# Mutating a minibinder against a SycN-like chaperone from Hahella

The target was a YopN chaperone SycN-like protein from Hahella. Its site comprised a helix, a neighbouring β-sheet with a strand available for backbone pairing, and the surrounding loops.

Target sequence: MMQDAAVHLTITEFLQQLGFADFIWRGEPLTLAFERSGTLMIEPHEQGLLLVRLQEISEYDCADLIPKALRAVHYDQPLPLRAHTGMKGASQLAFIVALSRQQLSIAGLNEALGVLDYLHQQLNQ

Starting minibinder, 77 residues: MSGLELFLEYALENPDLVQPMVVISFDGEWFSVKSDSKEDVIKILKLVYKANKEGKTLKELVKENPELFKKAIIIFS

Predicted structure:
């Protein structure tokens, strides 16, 4: 759990921008559900923070979408931040951006969210 | 076949697409697999795939391969 007060304020401000105006982040893992965008997870740890976007995919789409996800995060793609992919359970495909402590600014968080949004859109084309 | 199984099968069939970090769930845990050695990431994915089919727990798998797993996995809270 991160214990830096400046980071707590930065994440709290970020959450306010996302529409959670009265939420104060105290370093706990978060799962945020959005009507259009799916699920955003914030996973803190000592080295920084993971932003994880989960999207529900049907079992019948997995064979198509899993290869697309792996190719979309491949090192040859022109992403402004390194991204990763994964699979939670039977049906939740993940995209992940890992941010170091130095990258935990409003600008860094918004850039990471933009990468996650871009990757999500790539799967839905 | 579950999305996890399909993910692992495709990644293992196409190791050039595997990044030095992958995030998966197994045995009720959600965790990253990360290593400077991509070969270690692939080895762990193979072990998880086999363990999933054999019904092994994550704890059993870690006990069988303690140095590899201690170095490479971080379990999310």
């Amino acid at each position: 759990m991160m214990q830096d007060a400046a980071v707590h304020l930065t994440i709290t401000e970020f959450l306010q921008q996302l529409g959670f105006a009265d939420f104060i982040w105290r370093g706990e893992p978060l799962t945020l559900a959005f009507e259009r965008s799916g699920t955003l997870m914030i996973e803190p740890h000592e080295q920084g923070l993971l932003l994880v976007r989960l999207q529900e995919i049907s079992e019948y789409d997995c064979a198509d979408l899993i290869p697309k996800a792996l190719r979309a995060v491949h090192y040859d793609q022109p992403l402004p931040l390194r991204a990763h992919t994964g699979m939670k359970g039977a049906s939740q495909l993940a995209f992940i951006v890992a941010l170091s402590r130095q990258q935990l600014s409003i600008a860094g968080l918004n850039e990471a969210l933009g990468v996650l949004d871009y990757l999500h859109q790539q799967l839905n084309q | 076949m579950s999305g996890l199984e399909l993910f692992l099968e495709y990644a293992l069939e196409n190791p050039d697409l595997v990044q030095p970090m992958v995030v998966i769930s197994f045995d009720g845990e959600w965790f990253s697999v990360k290593s400077d050695s991509k070969e270690d990431v692939i080895k762990i994915l193979k072990l998880v795939y086999k363990a999933n089919k054999e019904g092994k727990t994550l704890k059993e798998l870690v006990k069988e391969n303690p140095e590899l797993f201690k170095k490479a996995i971080i379990i999310f809270s």

The structures were predicted, and every binding outcome was computed from them rather than measured.

In the starting model, the binder's first helix ran from the target loop at G89 and A90 to the target helix bearing I66, P67, L70 and R71. The binder's first strand paired with the target backbone at M87, and its other strands placed side chains against the target sheet. Each round tested one mutation in the parent sequence, meaning the best design so far, and only improvements were carried forward.

## Round 1: Y10→G

Y10, in the binder's first helix, lay against target P67 and L70 and hydrogen-bonded to R71. The Y10→G variant was predicted to lose affinity. Glycine only grazed target I66 and L70, and the binder's N-terminal end lost contacts with target G89 and A90. New packing by binder L6 apparently could not replace a ring that both covered the target helix and offered a polar tip.

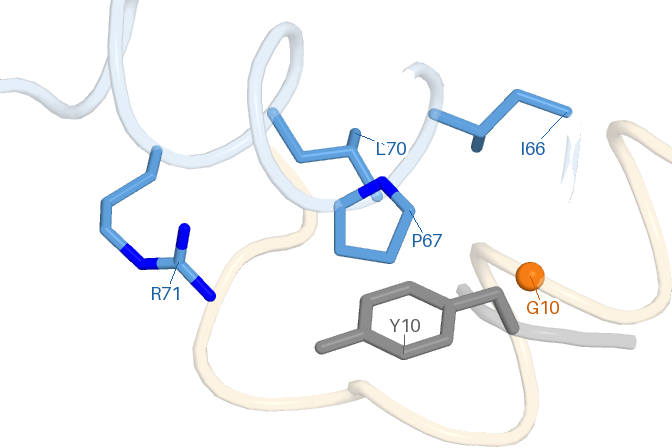
Binder mutation Y10→G, with the old side chain in gray, the new residue in orange, and target I66, P67, L70 and R71 in blue. Each close-up shows one of several predicted models, with close polar atoms joined by dashes; the text follows the consensus of the predictions, so the two can differ.

## Round 2: L4→N

Binder L4, near the start of that helix, made a main-chain hydrogen bond with target G89. Against the parent sequence, L4→N won on predicted affinity and was kept. Asparagine retained the bond and also rested against target M87, while binder W30 reached target V52. A compact polar residue may have suited this junction of helix and loop, although contacts shifted elsewhere too.

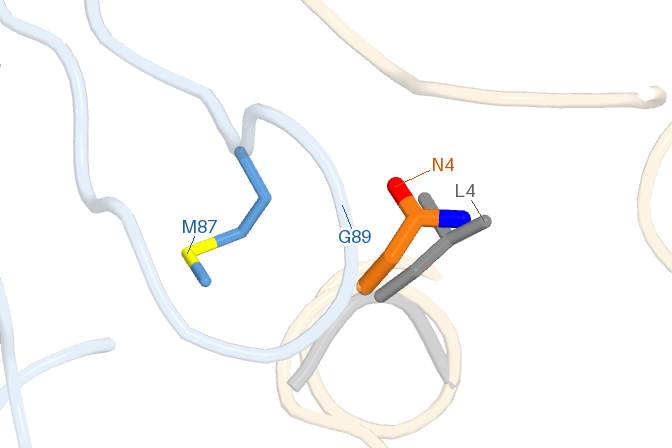
Binder mutation L4→N beside target M87 and G89.

## Round 3: M21→L

M21, on the binder's first strand, touched target L50 and H84. The models indicated that M21→L likely favored complex formation, and it joined N4 in the parent sequence. Leucine gave up L50 but stayed against H84 and hydrogen-bonded to it through the binder backbone, while binder L17 regained target H74. The shorter, less flexible hydrophobic side chain may have let the strand seat better.

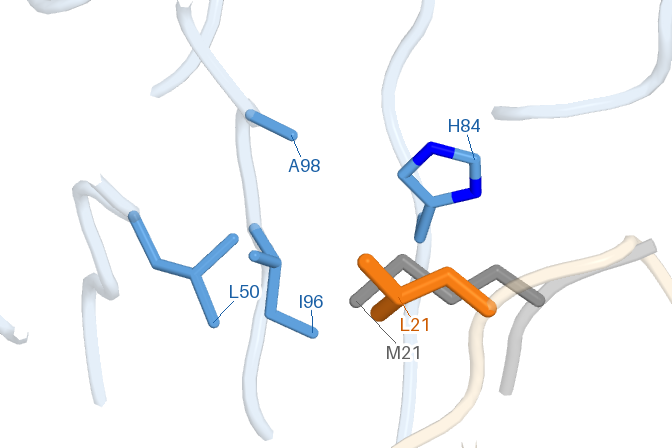
Binder mutation M21→L with target L50, H84, I96 and A98.

## Round 4: L17→Q

L17, in the loop before the binder's first strand, leaned on target L70 and H74. For L17→Q, modelled binding showed a loss relative to the parent sequence. Glutamine made only glancing contact there, and binder Y10 lost its hydrogen bond to target R71. A polar amide was probably a poor substitute for leucine's fit against this largely nonpolar patch.

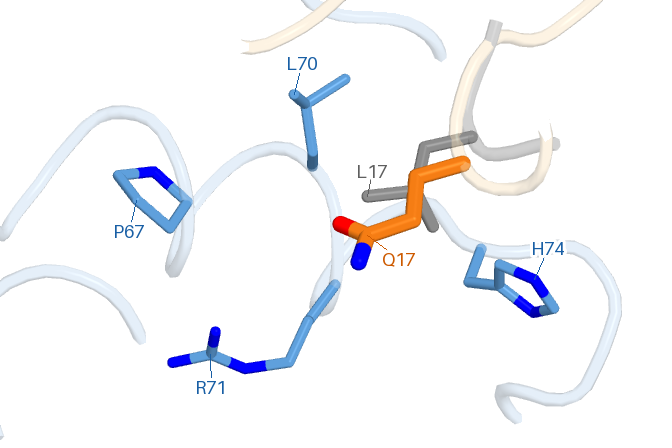
Binder mutation L17→Q with target P67, L70, R71 and H74.

## Round 5: S77→D

The binder's C-terminal S77 just brushed target P29 and E43. The computed verdict on S77→D was detrimental. Aspartate packed against P29, so the contacts alone did not explain the loss. One possibility was repulsion between the added carboxylate and target E43.

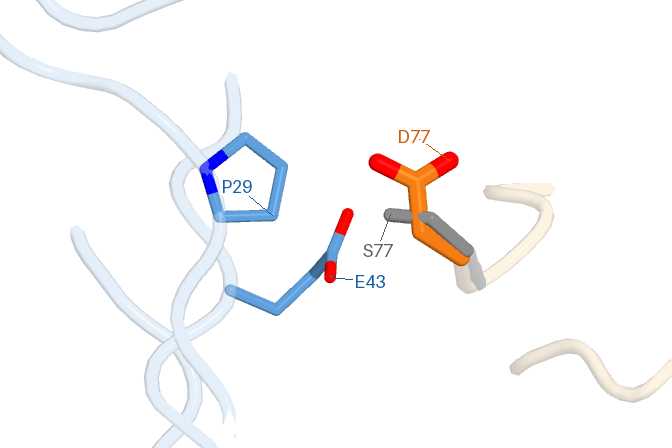
Binder mutation S77→D near target P29 and E43.

## Round 6: L6→S

L6, in the binder's first helix, rested on target C62. In the predictions, L6→S behaved as a compromised binder. Serine scarcely reached target C62 and I66, although binder Y10 picked up packing against I66. The loss probably reflected reduced hydrophobic cover at this end of the target helix.

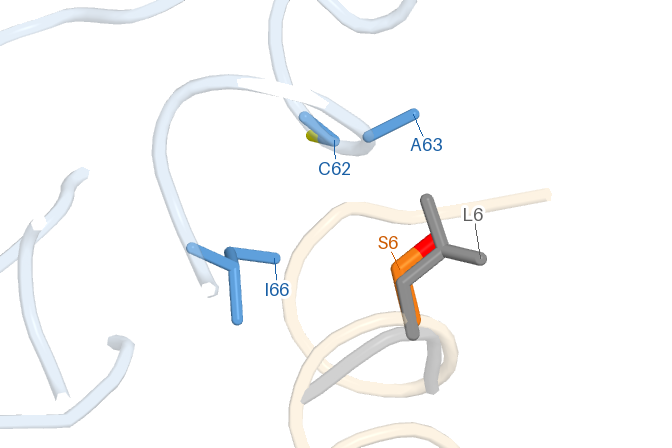
Binder mutation L6→S with target C62, A63 and I66.

## Round 7: L21→T

Binder L21 engaged target H84 through both packing and a backbone hydrogen bond. The L21→T variant lost predicted affinity. Threonine kept the packing but not the bond, and binder Q19 lost its hydrogen bond to the backbone of target V73. Threonine generally suits strands, but its short, β-branched side chain seemed to position this strand and the preceding loop less well.

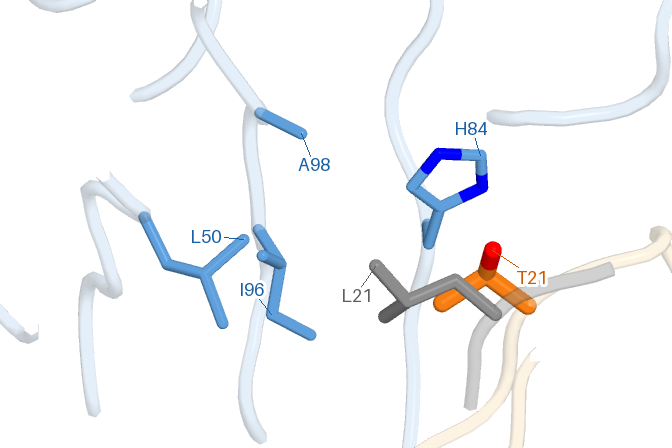
Binder mutation L21→T with target L50, H84, I96 and A98.

## Round 8: W30→Y

W30, on the binder's second strand, spanned target M41, L54 and K88. Against the parent sequence, W30→Y lost heavily on computed affinity. Tyrosine held only K88, and packing also disappeared between binder N4 and target M87 and between binder F76 and target L50. Being aromatic was apparently not enough, and the breadth of the indole seemed necessary to bridge this surface.

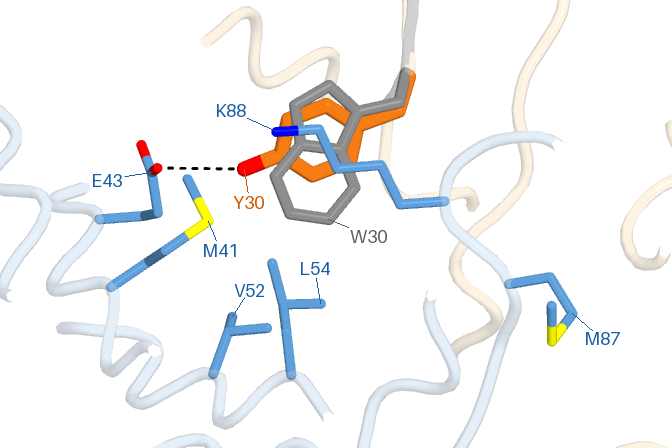
Binder mutation W30→Y with target M41, E43, V52, L54, M87 and K88.

## Round 9: I24→L

I24, on the binder's first strand, had only marginal contact with target M87. According to the models, I24→L likely disfavored complex formation. Leucine was equally peripheral, but its binder neighbours V23 and S25 lost hydrogen bonds to the backbone of target T85 and M87, respectively. Although binder W30 gained a bond to M87, removing a strand-favoring isoleucine may have disturbed the pairing.

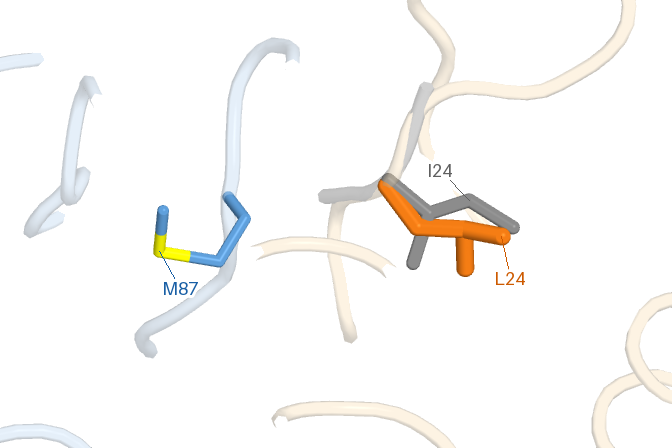
Binder mutation I24→L beside target M87.

## Round 10: N4→I

Binder N4 sat against target M87 and shared a main-chain hydrogen bond with G89. Predicted binding for N4→I fell far below that of the parent sequence. Isoleucine kept the bond but packed against G89 instead of M87, and binder V23 lost its backbone pairing with target T85. Together with the leucine comparison, this suggested that the position preferred a small polar side chain to aliphatic bulk.

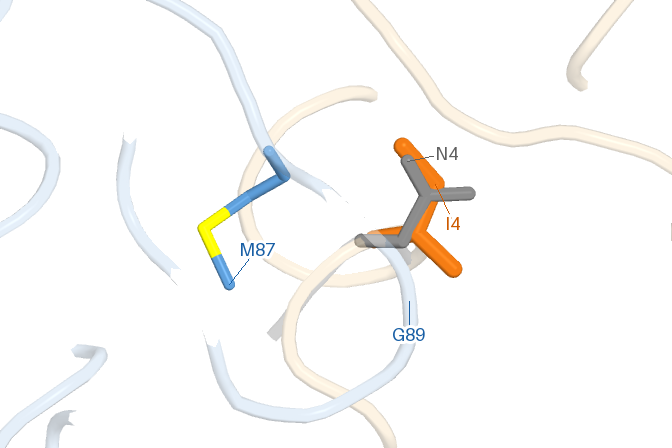
Binder mutation N4→I beside target M87 and G89.

## Round 11: L21→E

Binder L21 lay on target H84, with its backbone hydrogen-bonded to the same residue. The calculations judged L21→E strongly detrimental. Glutamate still touched H84 and formed a hydrogen bond to it, but binder N4 and L17 lost their packing against target M87 and H74, respectively. The cost of placing a charge near the hydrophobic target residues L50, I96 and A98 probably outweighed that bond.

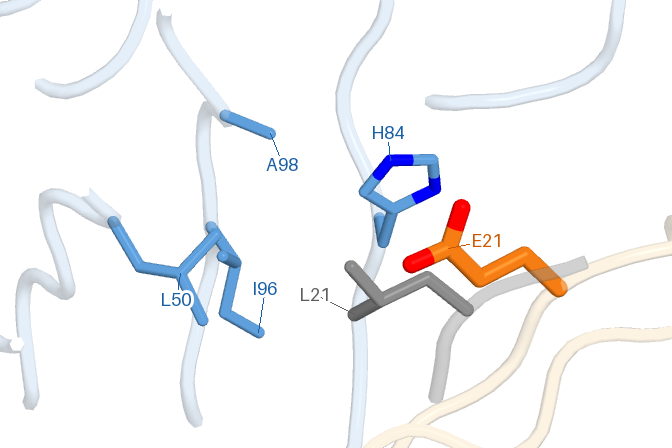
Binder mutation L21→E with target L50, H84, I96 and A98.

## Round 12: F7→L

F7, in the binder's first helix, bridged the target helix at I66 and L70 and the target strand at T85, G86 and M87. As modelled, F7→L was a severely compromised binder. Leucine retained these partners except T85, while binder N4 lost its hold on target M87 and binder L17 on target H74. The larger, flat ring probably filled the space between helix and strand more completely.

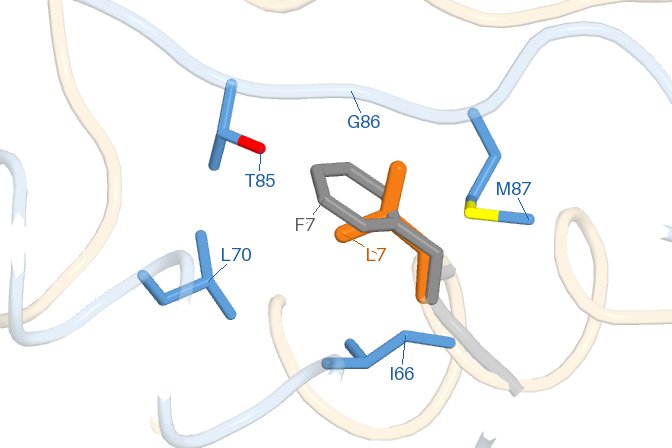
Binder mutation F7→L with target I66, L70, T85, G86 and M87.

## Round 13: L17→I

The binder's loop residue L17 contacted target L70 and H74. The L17→I variant was computed to lose affinity. Isoleucine kept L70 but exchanged H74 for target R71. Since both glutamine and an isomer of leucine fell short, the position appeared to depend on shape as well as hydrophobicity.

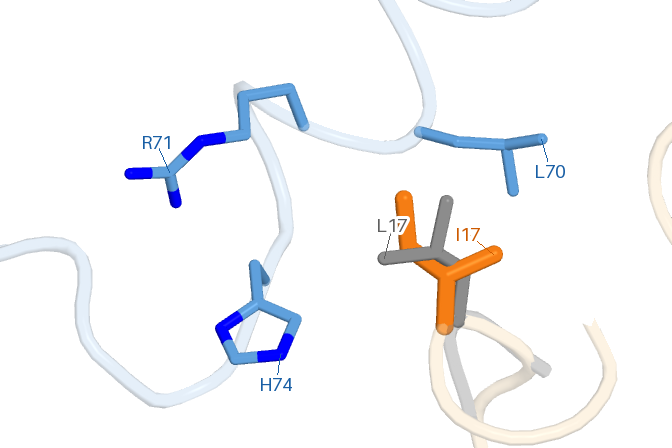
Binder mutation L17→I with target L70, R71 and H74.

## Round 14: D16→H

D16, in the same binder loop, only skimmed target H74. D16→H roughly tied with the parent sequence on predicted affinity and was not kept. Histidine remained just as marginal to H74, so the change in charge and shape probably had little to act on.

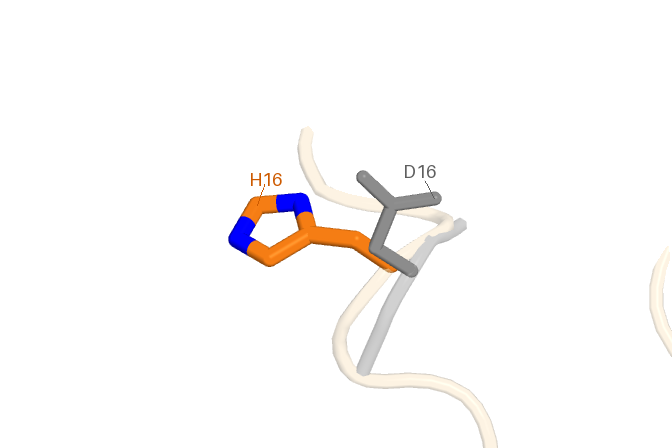
Binder mutation D16→H, with no target residue close enough to be drawn.

## Round 15: Y10→W

Binder Y10 covered target P67 and L70 and formed a hydrogen bond with R71. Y10→W was predicted to disfavor complex formation strongly. Tryptophan packed against target I66, P67 and R71, but lost both L70 and the hydrogen bond. The bulkier ring apparently could not reproduce tyrosine's fit or the placement of its hydroxyl.

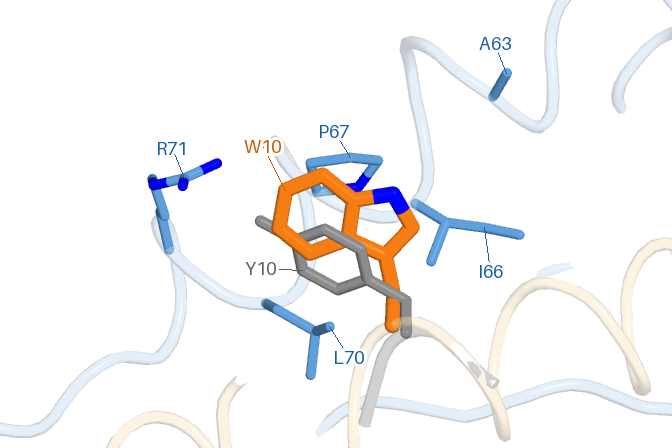
Binder mutation Y10→W with target A63, I66, P67, L70 and R71.

## Round 16: Y10→S

The parent sequence still had Y10 against target P67, L70 and R71. For Y10→S, the result was a loss in modelled binding. Serine made only faint contact with the target helix and no bond to R71, though binder S32 gained one to target H45. A hydroxyl was presumably of little use without the ring to provide reach and packing.

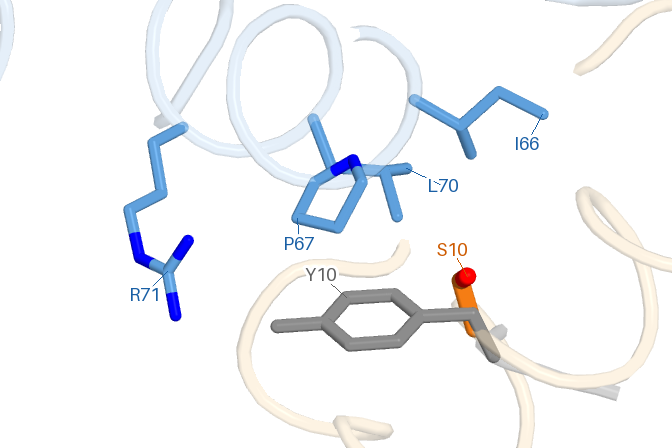
Binder mutation Y10→S with target I66, P67, L70 and R71.

## Round 17: V23→G

V23, on the binder's first strand, paired through its backbone with target T85 and M87 and touched I96. The computed verdict on V23→G was beneficial, and it entered the parent sequence. Glycine preserved the pairing, binder L21 took over the contact with I96, and binder W30 left target L54 and gained a hydrogen bond to target E43. Glycine usually destabilizes strands, but here removing the side chain may have given its neighbours room to settle against the target.

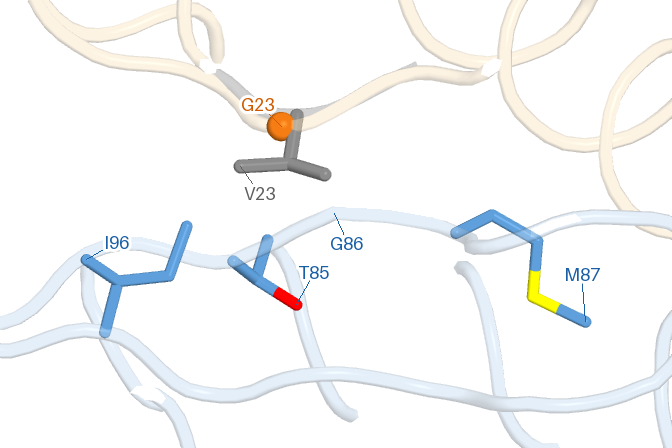
Binder mutation V23→G with target T85, G86, M87 and I96.

## Round 18: A11→D

A11, in the binder's first helix, lightly touched target L70. A11→D was predicted to be a much poorer binder than the parent sequence. The variant could not be placed reliably on the target, so its contacts offered no explanation. A charge beside L70, or disruption of the binder's own helix packing, was a plausible cause.

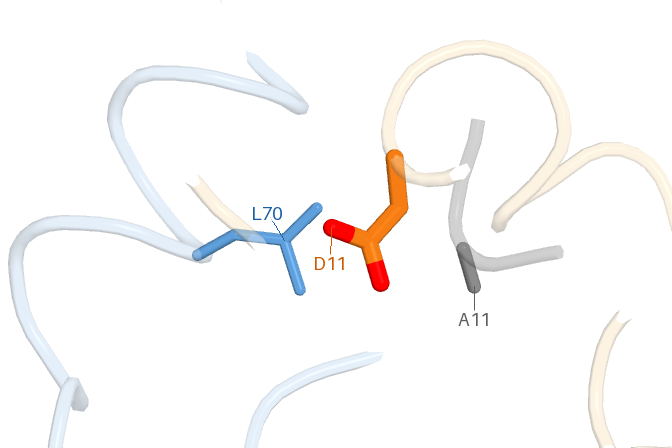
Binder mutation A11→D beside target L70.

## The resulting design

The best design carried L4→N/M21→L/V23→G. Its predicted binding was far better than that of the starting design, and its interface was modelled with confidence.

Final sequence: MSGNELFLEYALENPDLVQPLVGISFDGEWFSVKSDSKEDVIKILKLVYKANKEGKTLKELVKENPELFKKAIIIFS

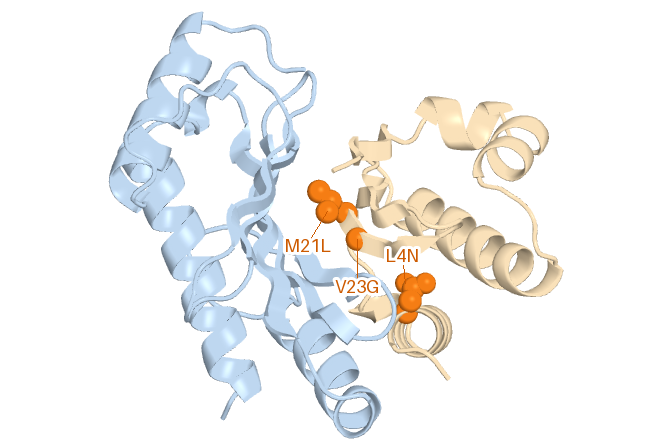
The whole final complex, with the target in pale blue, the binder in pale orange and the side chains that differ from the start as orange spheres.

## What this target wants from a binder

Along the target helix, the predictions favored closely fitted hydrophobic and aromatic binder residues: L6 near target C62, F7 between helix and strand, Y10 on target P67 and L70 with a hydrogen bond to R71, and L17 against target L70 and H74. Beside target G89, they preferred asparagine to leucine or isoleucine at binder position 4.

On the sheet, they favored backbone pairing with target T85 and M87, with glycine over valine at binder position 23 and isoleucine over leucine at 24. Binder L21 supplied nonpolar packing against target H84 and I96, and the broad ring of binder W30 finally covered target M41, G86, M87, K88, A94 and I96. Binder Q19 also hydrogen-bonded to target V73 and H84, but was never varied.

The predictions argued against acidic residues at binder positions 11, 21 and 77, and against small or polar replacements at 6, 10, 17 and 21. Even the conservative-looking F7→L, Y10→W and W30→Y carried large predicted penalties, so the models favored keeping each of those rings matched to its own patch of the target.